The target is nucleoside 2-deoxyribosyltransferase: MERSMILYLSGPITGVDNYQEIFRTARGRLAAMGYKVINPAEMIGVLHEGASYEDFLDIDLALLAKADVLVQLPDWEGSRGANRELGFALGTDKIVVSLDSLLGGGDDHGPAGDL

The starting binder is a nanobody: QVQLVESGGGLVQAGGSLRLSCAASGSSFRISLMGWYRQAPGKQRELVAVIDSRGTIEYADSVEGRSTISSDNAKNTVYLQLSSLKPEDTAVYYCNALIRPDRGSPIAEAYWGQGTQVTVSS

Backbone model:
């Protein structure tokens, strides 16, 4: 039985007012292409108000462990959480790719200008 | 410097079949994932099928049961057999590969072919 390929979204949350929208939009684009996507931003409300950064990271790493591909959202470079997820993904031999590269970069490589 | 070379598109009658192929060429690279996407006029590009280096496969719901993806890893080539073709399958089919260098960055980059037209007449 063939196994489904699972993507995980990695990107900045702390200090980003519209992060839920950014993650939701990325998930929507990938899902429209037929991918199965874990959106960790949906987990923010699962833990109690006193939860630590490390508590959220632990949950996110458990979700990432179930994925095959880490997808880097824009501006991930300055995010502590995204960089820790990158380290985990590389250490566990997951595919790492940027969202822009995966979606065709938004450049002039020809397919219909789906901006 | 990696190039993707596509072949196998064309015009076919409804109910017919086509086999698409895509070969990655270049030096000092590893392929993490290869596959096919398609784009019909006025529509978003959509996944058709992908296969990774471990043999994990994903098909779009719209082609499941009517398509088979396979790879020849020695040739860095992926094949897509489309059967029971419908007019709705008419689109430009793009080869895609997520490729990283043998050395340097561990991050994959996406490479896209120029596309091959598949036209299914009724």
């Amino acid at each position: 039985m063939e196994r489904s390929m699972i993507l995980y979204l990695s990107g900045p949350i702390t200090g980003v007012d519209n992060y839920q929208e950014i993650f939701r939009t990325a998930r929507g684009r990938l899902a429209a292409m037929g991918y199965k996507v874990i959106n960790p931003a949906e987990m923010i409300g699962v833990l109690h108000e006193g939860a630590s950064y490390e508590d959220f990271l632990d949950i996110d790493l458990a979700l990432l462990a179930k994925a095959d591909v880490l997808v880097q959202l824009p501006d991930w470079e300055g995010s502590r959480g995204a960089n820790r997820e990158l380290g985990f993904a590389l250490g566990t031999d997951k595919i790492v790719v940027s969202l822009d590269s995966l979606l065709g970069g938004g450049d002039d490589h020809g397919p219909a200008g789906d901006l | 410097q990696v190039q993707l070379v596509e072949s196998g598109g064309g015009l076919v009658q409804a109910g017919g079949s086509l086999r698409l192929s895509c070969a990655a060429s270049g030096s000092s690279f590893r392929i993490s994932l290869m596959g096919w996407y398609r784009q019909a006029p006025g529509k978003q590009r959509e996944l058709v099928a992908v296969i990774d280096s471990r043999g994990t496969i994903e098909y779009a719901d719209s082609v499941e049961g009517r398509s088979t993806i396979s790879s020849d890893n020695a040739k860095n080539t992926v094949y897509l057999q489309l059967s029971s073709l419908k007019p709705e399958d008419t689109a430009v089919y793009y080869c895609n590969a997520l490729i990283r260098p043998d050395r340097g960055s561990p991050i994959a980059e996406a490479y896209w072919g120029q596309g091959t037209q598949v036209t299914v007449s009724s």

The site includes the target's strand residues Met5, Lys36 and Ile95 to Val97, and its helix residues Met33, Ser101 and Leu102. The nanobody meets it with all three binding loops (CDR1 to CDR3) and part of its framework. Numbering is sequential along each chain, not by an antibody scheme. All structures and outcomes here are computed predictions, not measurements. Each trial replaces binder residues in the best design so far and is compared with that design.

How does T56V, at a CDR2 threonine resting against the target's Arg3, alter recognition? Predicted recognition is about the same. Valine keeps that contact and adds the target's Met5, but exchanging hydroxyl for methyl earns it no place in the design.

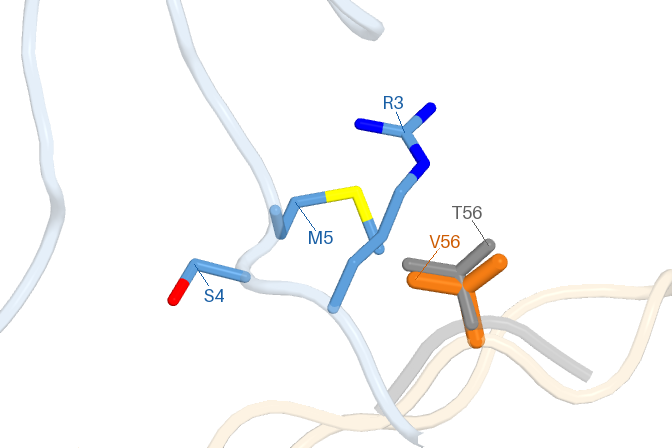
T56V beside target Arg3 and Met5, with the old side chain gray, the new one orange and target residues blue. The close-ups each come from a single predicted structure, whose polar contacts are dashed; the text goes by what most predictions agree on, which may be fewer bonds.

What does L33Y+I57T+P106D do to binding strength? Leu33 in CDR1 touches the target's Met5 and Ile95, Ile57 in CDR2 grazes its Glu2 and Arg3, and Pro106 in CDR3 meets its Leu90. Predicted strength hardly changes, and the set is dropped. The binder moves somewhat; tyrosine and threonine keep the old partners, while aspartate only brushes Leu90.

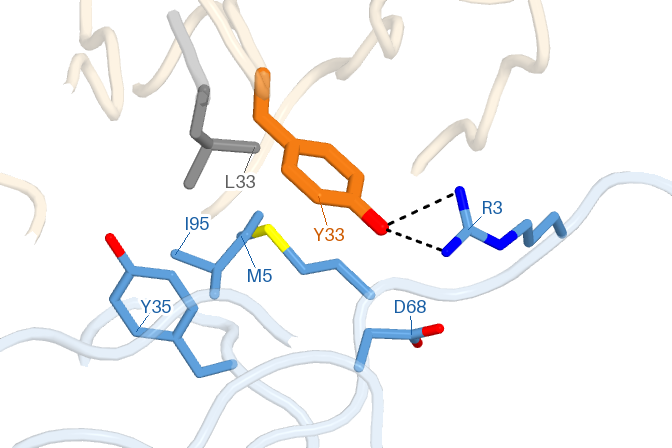
L33Y with target Met5, Tyr35 and Ile95.

Is L98R, at a CDR3 leucine lying against the target's Val97 and Leu102, harmful or helpful? It is predicted to be very harmful. No reliable binding arrangement emerges, plausibly because a long, charged side chain suits this hydrophobic patch poorly.

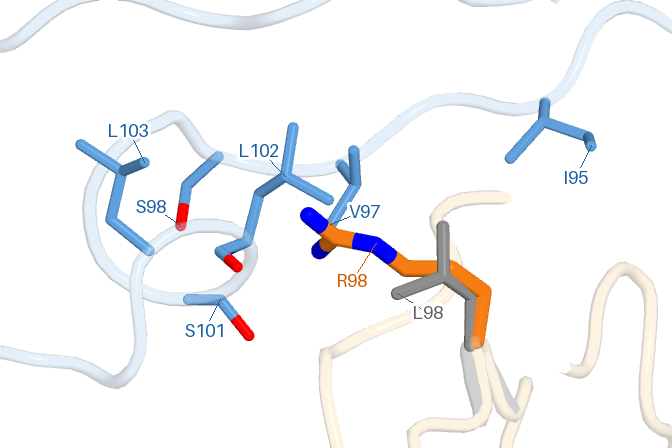
L98R laid onto the earlier pose, with target Val97 and Leu102.

How does E109D, at a CDR3 glutamate skimming the target's Ser101, affect recognition? Modelled recognition is essentially unchanged, so glutamate stays. The shorter acid is just as marginal a contact.

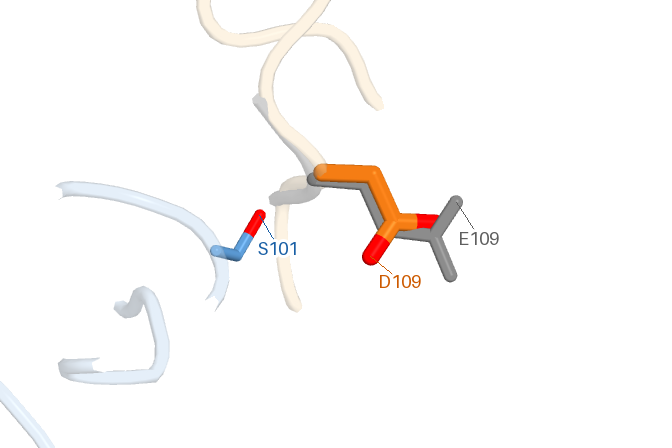
E109D beside target Ser101.

What happens to binding strength with I57T+E109D+A110N? The first two positions barely reach the target, while Ala110 in CDR3 touches its Ser101 and hydrogen-bonds to it through the binder's backbone. Predicted strength falls. The binder repositions, and asparagine bonds to the backbone of Ser101 instead. Since the other replacements appeared in neutral trials, A110N is the suspect, though it is not isolated.

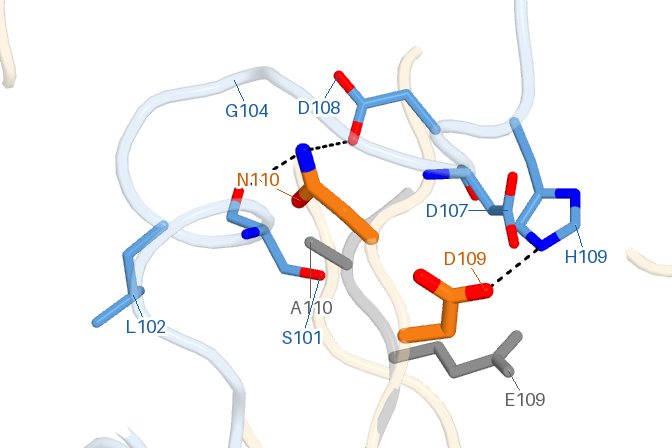
A110N and E109D near target Ser101 and Leu102.

Does S32L, at a CDR1 serine touching the target's Ile95, harm or help the complex? The prediction is that it helps, giving a new best design so far. Leucine probably offers Ile95 a better hydrophobic partner. The binder also resettles, with its framework Tyr37 and Arg45 bonding to the target backbone at Met33 and Pro111 respectively.

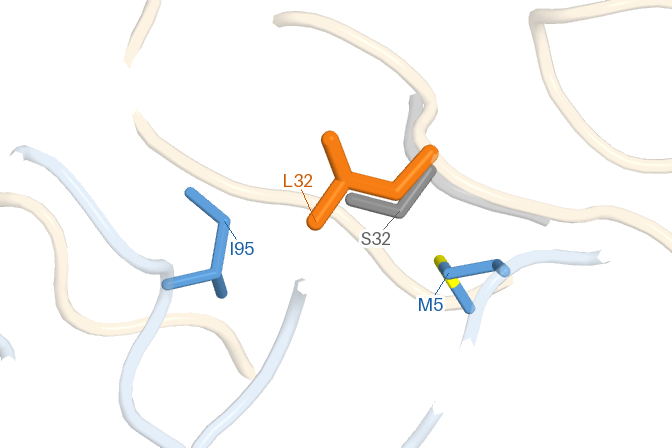
S32L with target Met5 and Ile95.

How does L32K+L33Y+A110G alter recognition? Leu32 contacts the target's Ile95, Leu33 its Met5 and Tyr35, and the Ala110 backbone its Ser101. Predicted recognition is far worse. Glycine keeps the backbone bond, but tyrosine lacks the Tyr35 contact, and both new framework bonds vanish as the binder moves. A charged lysine beside Ile95 may contribute, though blame cannot be divided.

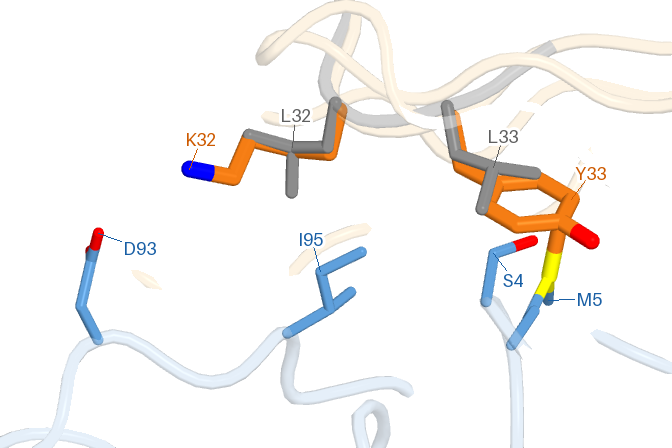
L33Y and L32K near target Met5 and Ile95.

What is the impact on binding strength of T56A, where the threonine now lies against the target's Ser4? Predicted strength increases, and this becomes the best design so far. Alanine touches both Ser4 and the target's Glu2. With valine neutral earlier, a smaller, unbranched side chain may simply fit more easily.

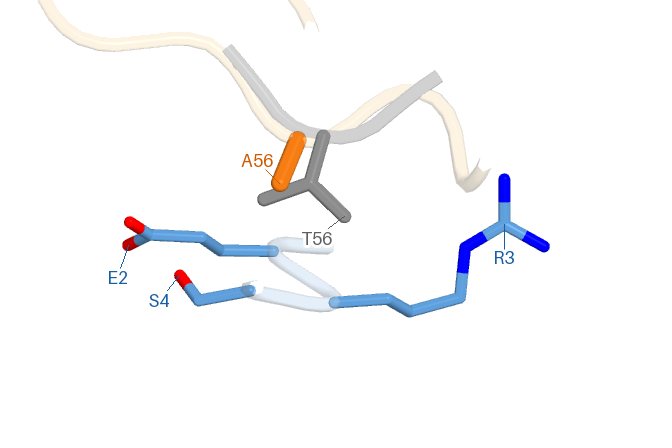
T56A with target Glu2, Arg3 and Ser4.

Is L98H, at the leucine now contacting the target's Leu102, harmful or helpful? It is strongly harmful in the prediction. Histidine reaches the target's Val97 and hydrogen-bonds to its Ser101, but leaves Leu102, and the displaced binder loses framework bonds. As with arginine, polar groups seem a poor substitute for hydrophobic contact here.

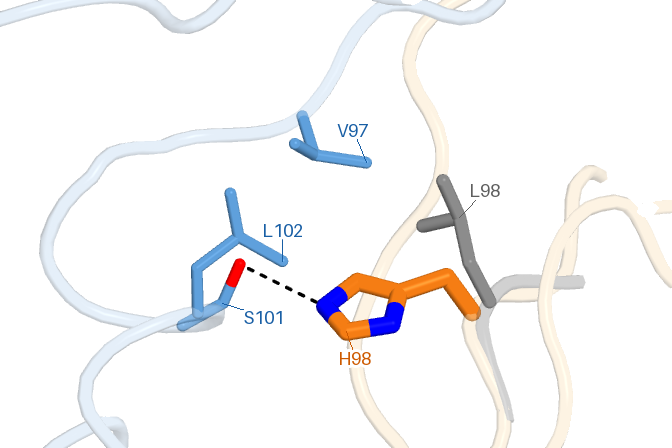
L98H with target Val97, Ser101 and Leu102.

How does recognition respond to L32W+A56Q+E58V? Leu32 meets the target's Ile95, Ala56 its Glu2 and Ser4, and Glu58 in CDR2 forms a salt bridge with its Lys36. Modelled recognition worsens sharply. Tryptophan adds the target's Val96, glutamine bonds to its Arg3 and valine touches its Met5, but the salt bridge and framework backbone bonds disappear. Added bulk may be pushing the binder out of place.

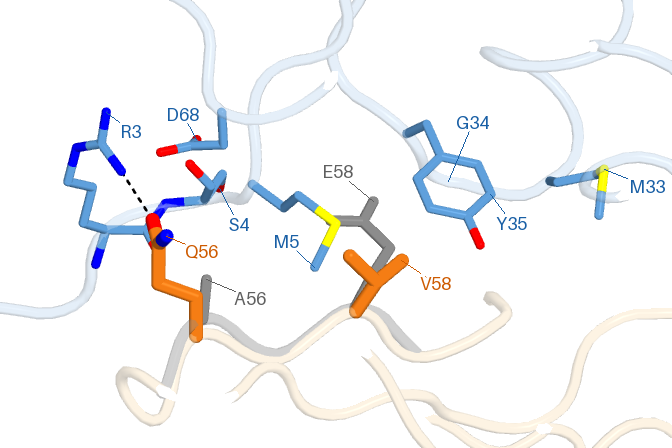
A56Q and E58V near target Arg3, Ser4 and Met5.

What does E58Y, at the glutamate paired with the target's Lys36, do to binding strength? Predicted strength decreases. The binder adopts a different pose, with tyrosine touching the target's Met5 and hydrogen-bonding to its Asp68. The large ring may not fit the previous arrangement.

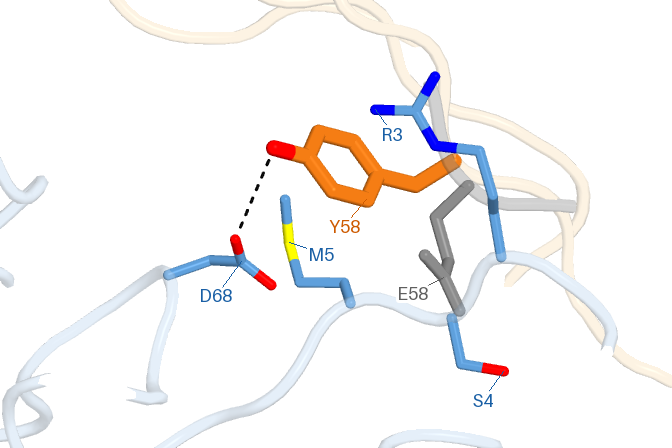
E58Y with target Met5 and Asp68.

Is L32F+R54A+A56G harmful or helpful? Leu32 touches the target's Ile95 and Ala56 its Glu2 and Ser4. Arg54 in CDR2 lies along the target's Arg3, bonds to its Ser4 backbone and forms a salt bridge with its Asp68. The set is predicted to be very harmful. Phenylalanine retains Ile95, but alanine makes no lasting contact and glycine only faint ones. Losing the arginine's network is a likely contributor.

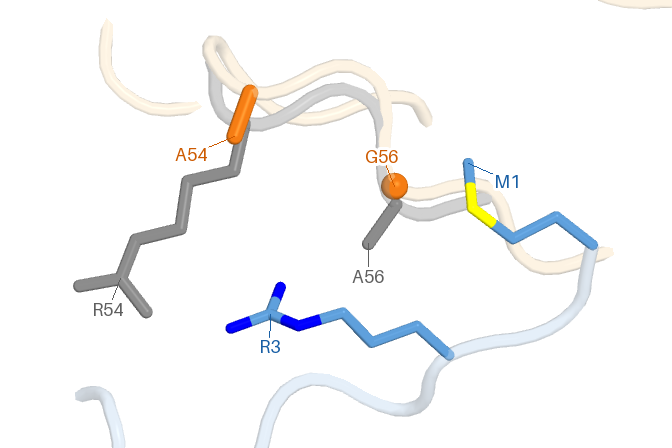
R54A and A56G near target Met1 and Arg3.

How does R100D, at a CDR3 arginine leaning on the target's Ile95, alter recognition? Predicted recognition worsens. Aspartate has no stable target contact, probably because it lacks the long hydrocarbon stem that lets arginine cover a hydrophobic residue.

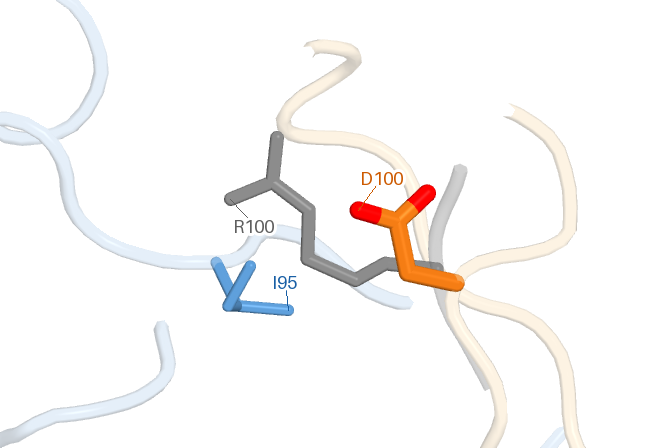
R100D beside target Ile95.

What happens to binding strength with D52G, at a CDR2 aspartate that touches the target's Met5 and hydrogen-bonds to its backbone? Predicted strength drops steeply. Glycine keeps neither interaction and may also loosen the loop, which suggests that the aspartate is an anchor.

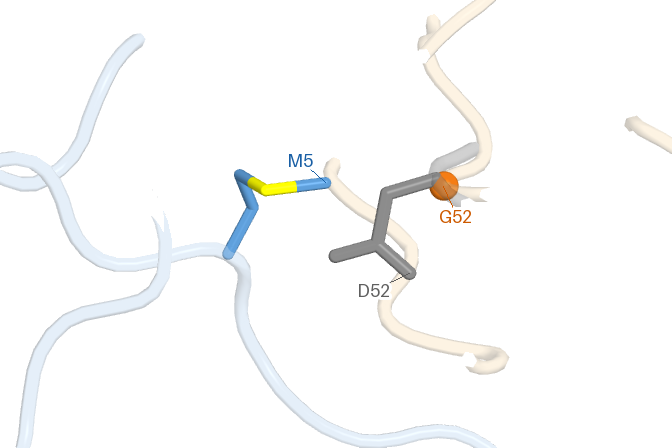
D52G beside target Met5.

Does R54K, at the arginine engaging the target's Arg3, Ser4 and Asp68, harm or help? It is predicted to harm. Lysine preserves the Asp68 salt bridge but loses the rest. Charge alone seems insufficient: arginine's broad, flat tip can serve several partners at once.

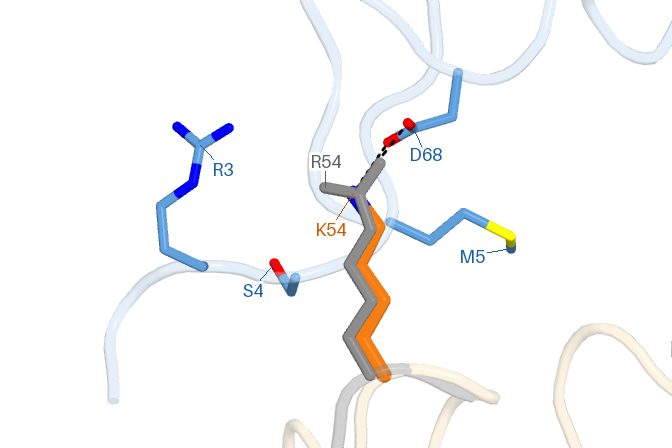
R54K with target Arg3, Ser4 and Asp68.

How does R54F+L98K+I107V alter recognition? Arg54 has those same partners, Leu98 meets the target's Leu102, and Ile107 in CDR3 its Val96. Modelled recognition is much worse. Valine keeps Val96, but phenylalanine touches Asp68 without a salt bridge, and lysine abandons Leu102 for the target backbone at Ser101 and Gly104. Both losses echo earlier single replacements, though their shares are unknown.

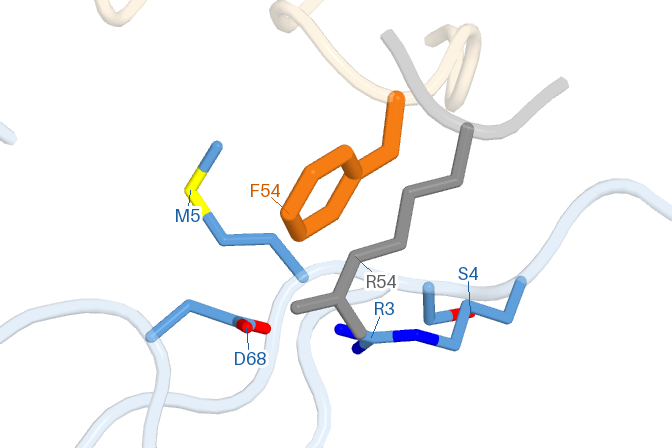
R54F with target Arg3, Met5 and Asp68.

What is the impact of I57T+E58N+E109D on binding strength? Ile57 has no persistent contact, Glu58 pairs with the target's Lys36, and Glu109 grazes its Val97 and Ser101. Predicted strength increases, and all three replacements are carried forward. Threonine stays clear of the target, asparagine trades the salt bridge for a bond to the target's Gly34 backbone, and aspartate bonds to Ser101. Framework Leu47 also reaches Gly34. A compact polar residue at 58 may allow a closer fit, but no replacement can be credited alone.

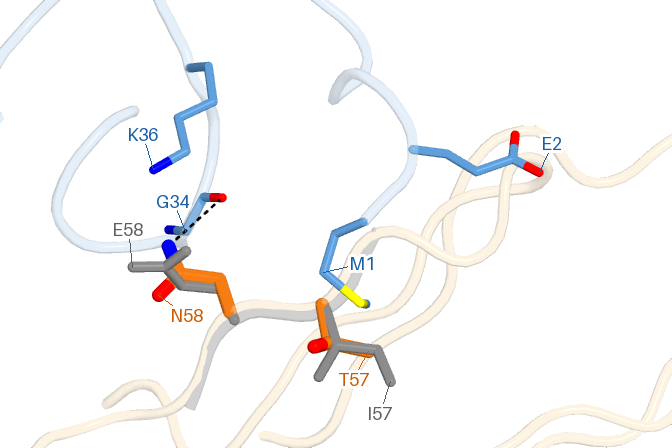
E58N and I57T near target Gly34 and Lys36.

Is D109S, at the aspartate hydrogen-bonded to the target's Ser101, harmful or helpful? Neither: it is predicted to be roughly neutral, and aspartate stays. Serine only skims the target's Val97 and Ser101, so that bond appears dispensable.

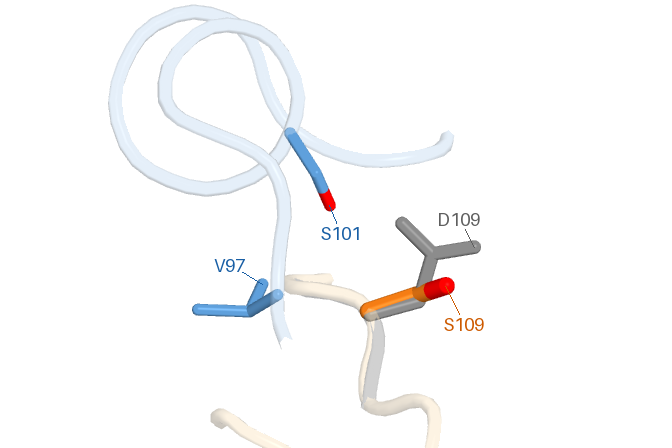
D109S with target Val97 and Ser101.

The best design overall carries S32L+T56A+I57T+E58N+E109D and is predicted, with a confidently modelled interface, to bind far better than the start: QVQLVESGGGLVQAGGSLRLSCAASGSSFRILLMGWYRQAPGKQRELVAVIDSRGATNYADSVEGRSTISSDNAKNTVYLQLSSLKPEDTAVYYCNALIRPDRGSPIADAYWGQGTQVTVSS

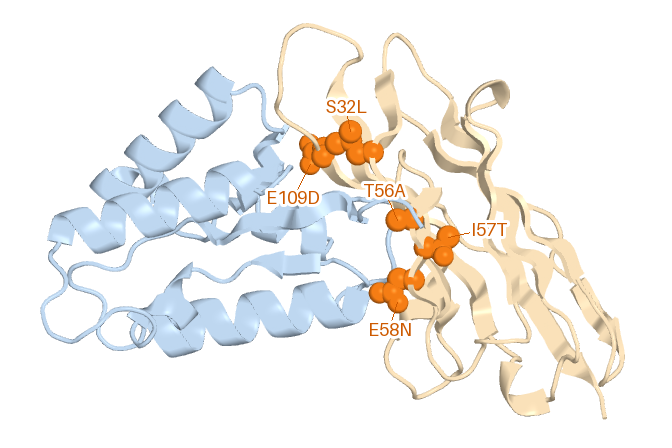
The final complex, with the target pale blue, the binder pale orange and the changed side chains as orange spheres.

What does this target want from a binder? The predictions favor hydrophobic cover for its Ile95, from Leu32 and the long Arg100, and for its Leu102, from Leu98. They favor Asp52 bonded to the target's Met5 backbone, and arginine at 54 paired with its Asp68. A small alanine suits 56, and asparagine at 58 belongs to the best combination, while 109 tolerates glutamate, aspartate or serine. The best model also pairs the CDR3 backbone with the target's Val96 and rests the framework against its Met33 and Pro111. The predictions argue against polar or charged residues at 98, tyrosine at 58, and shorter replacements at 52, 54 or 100.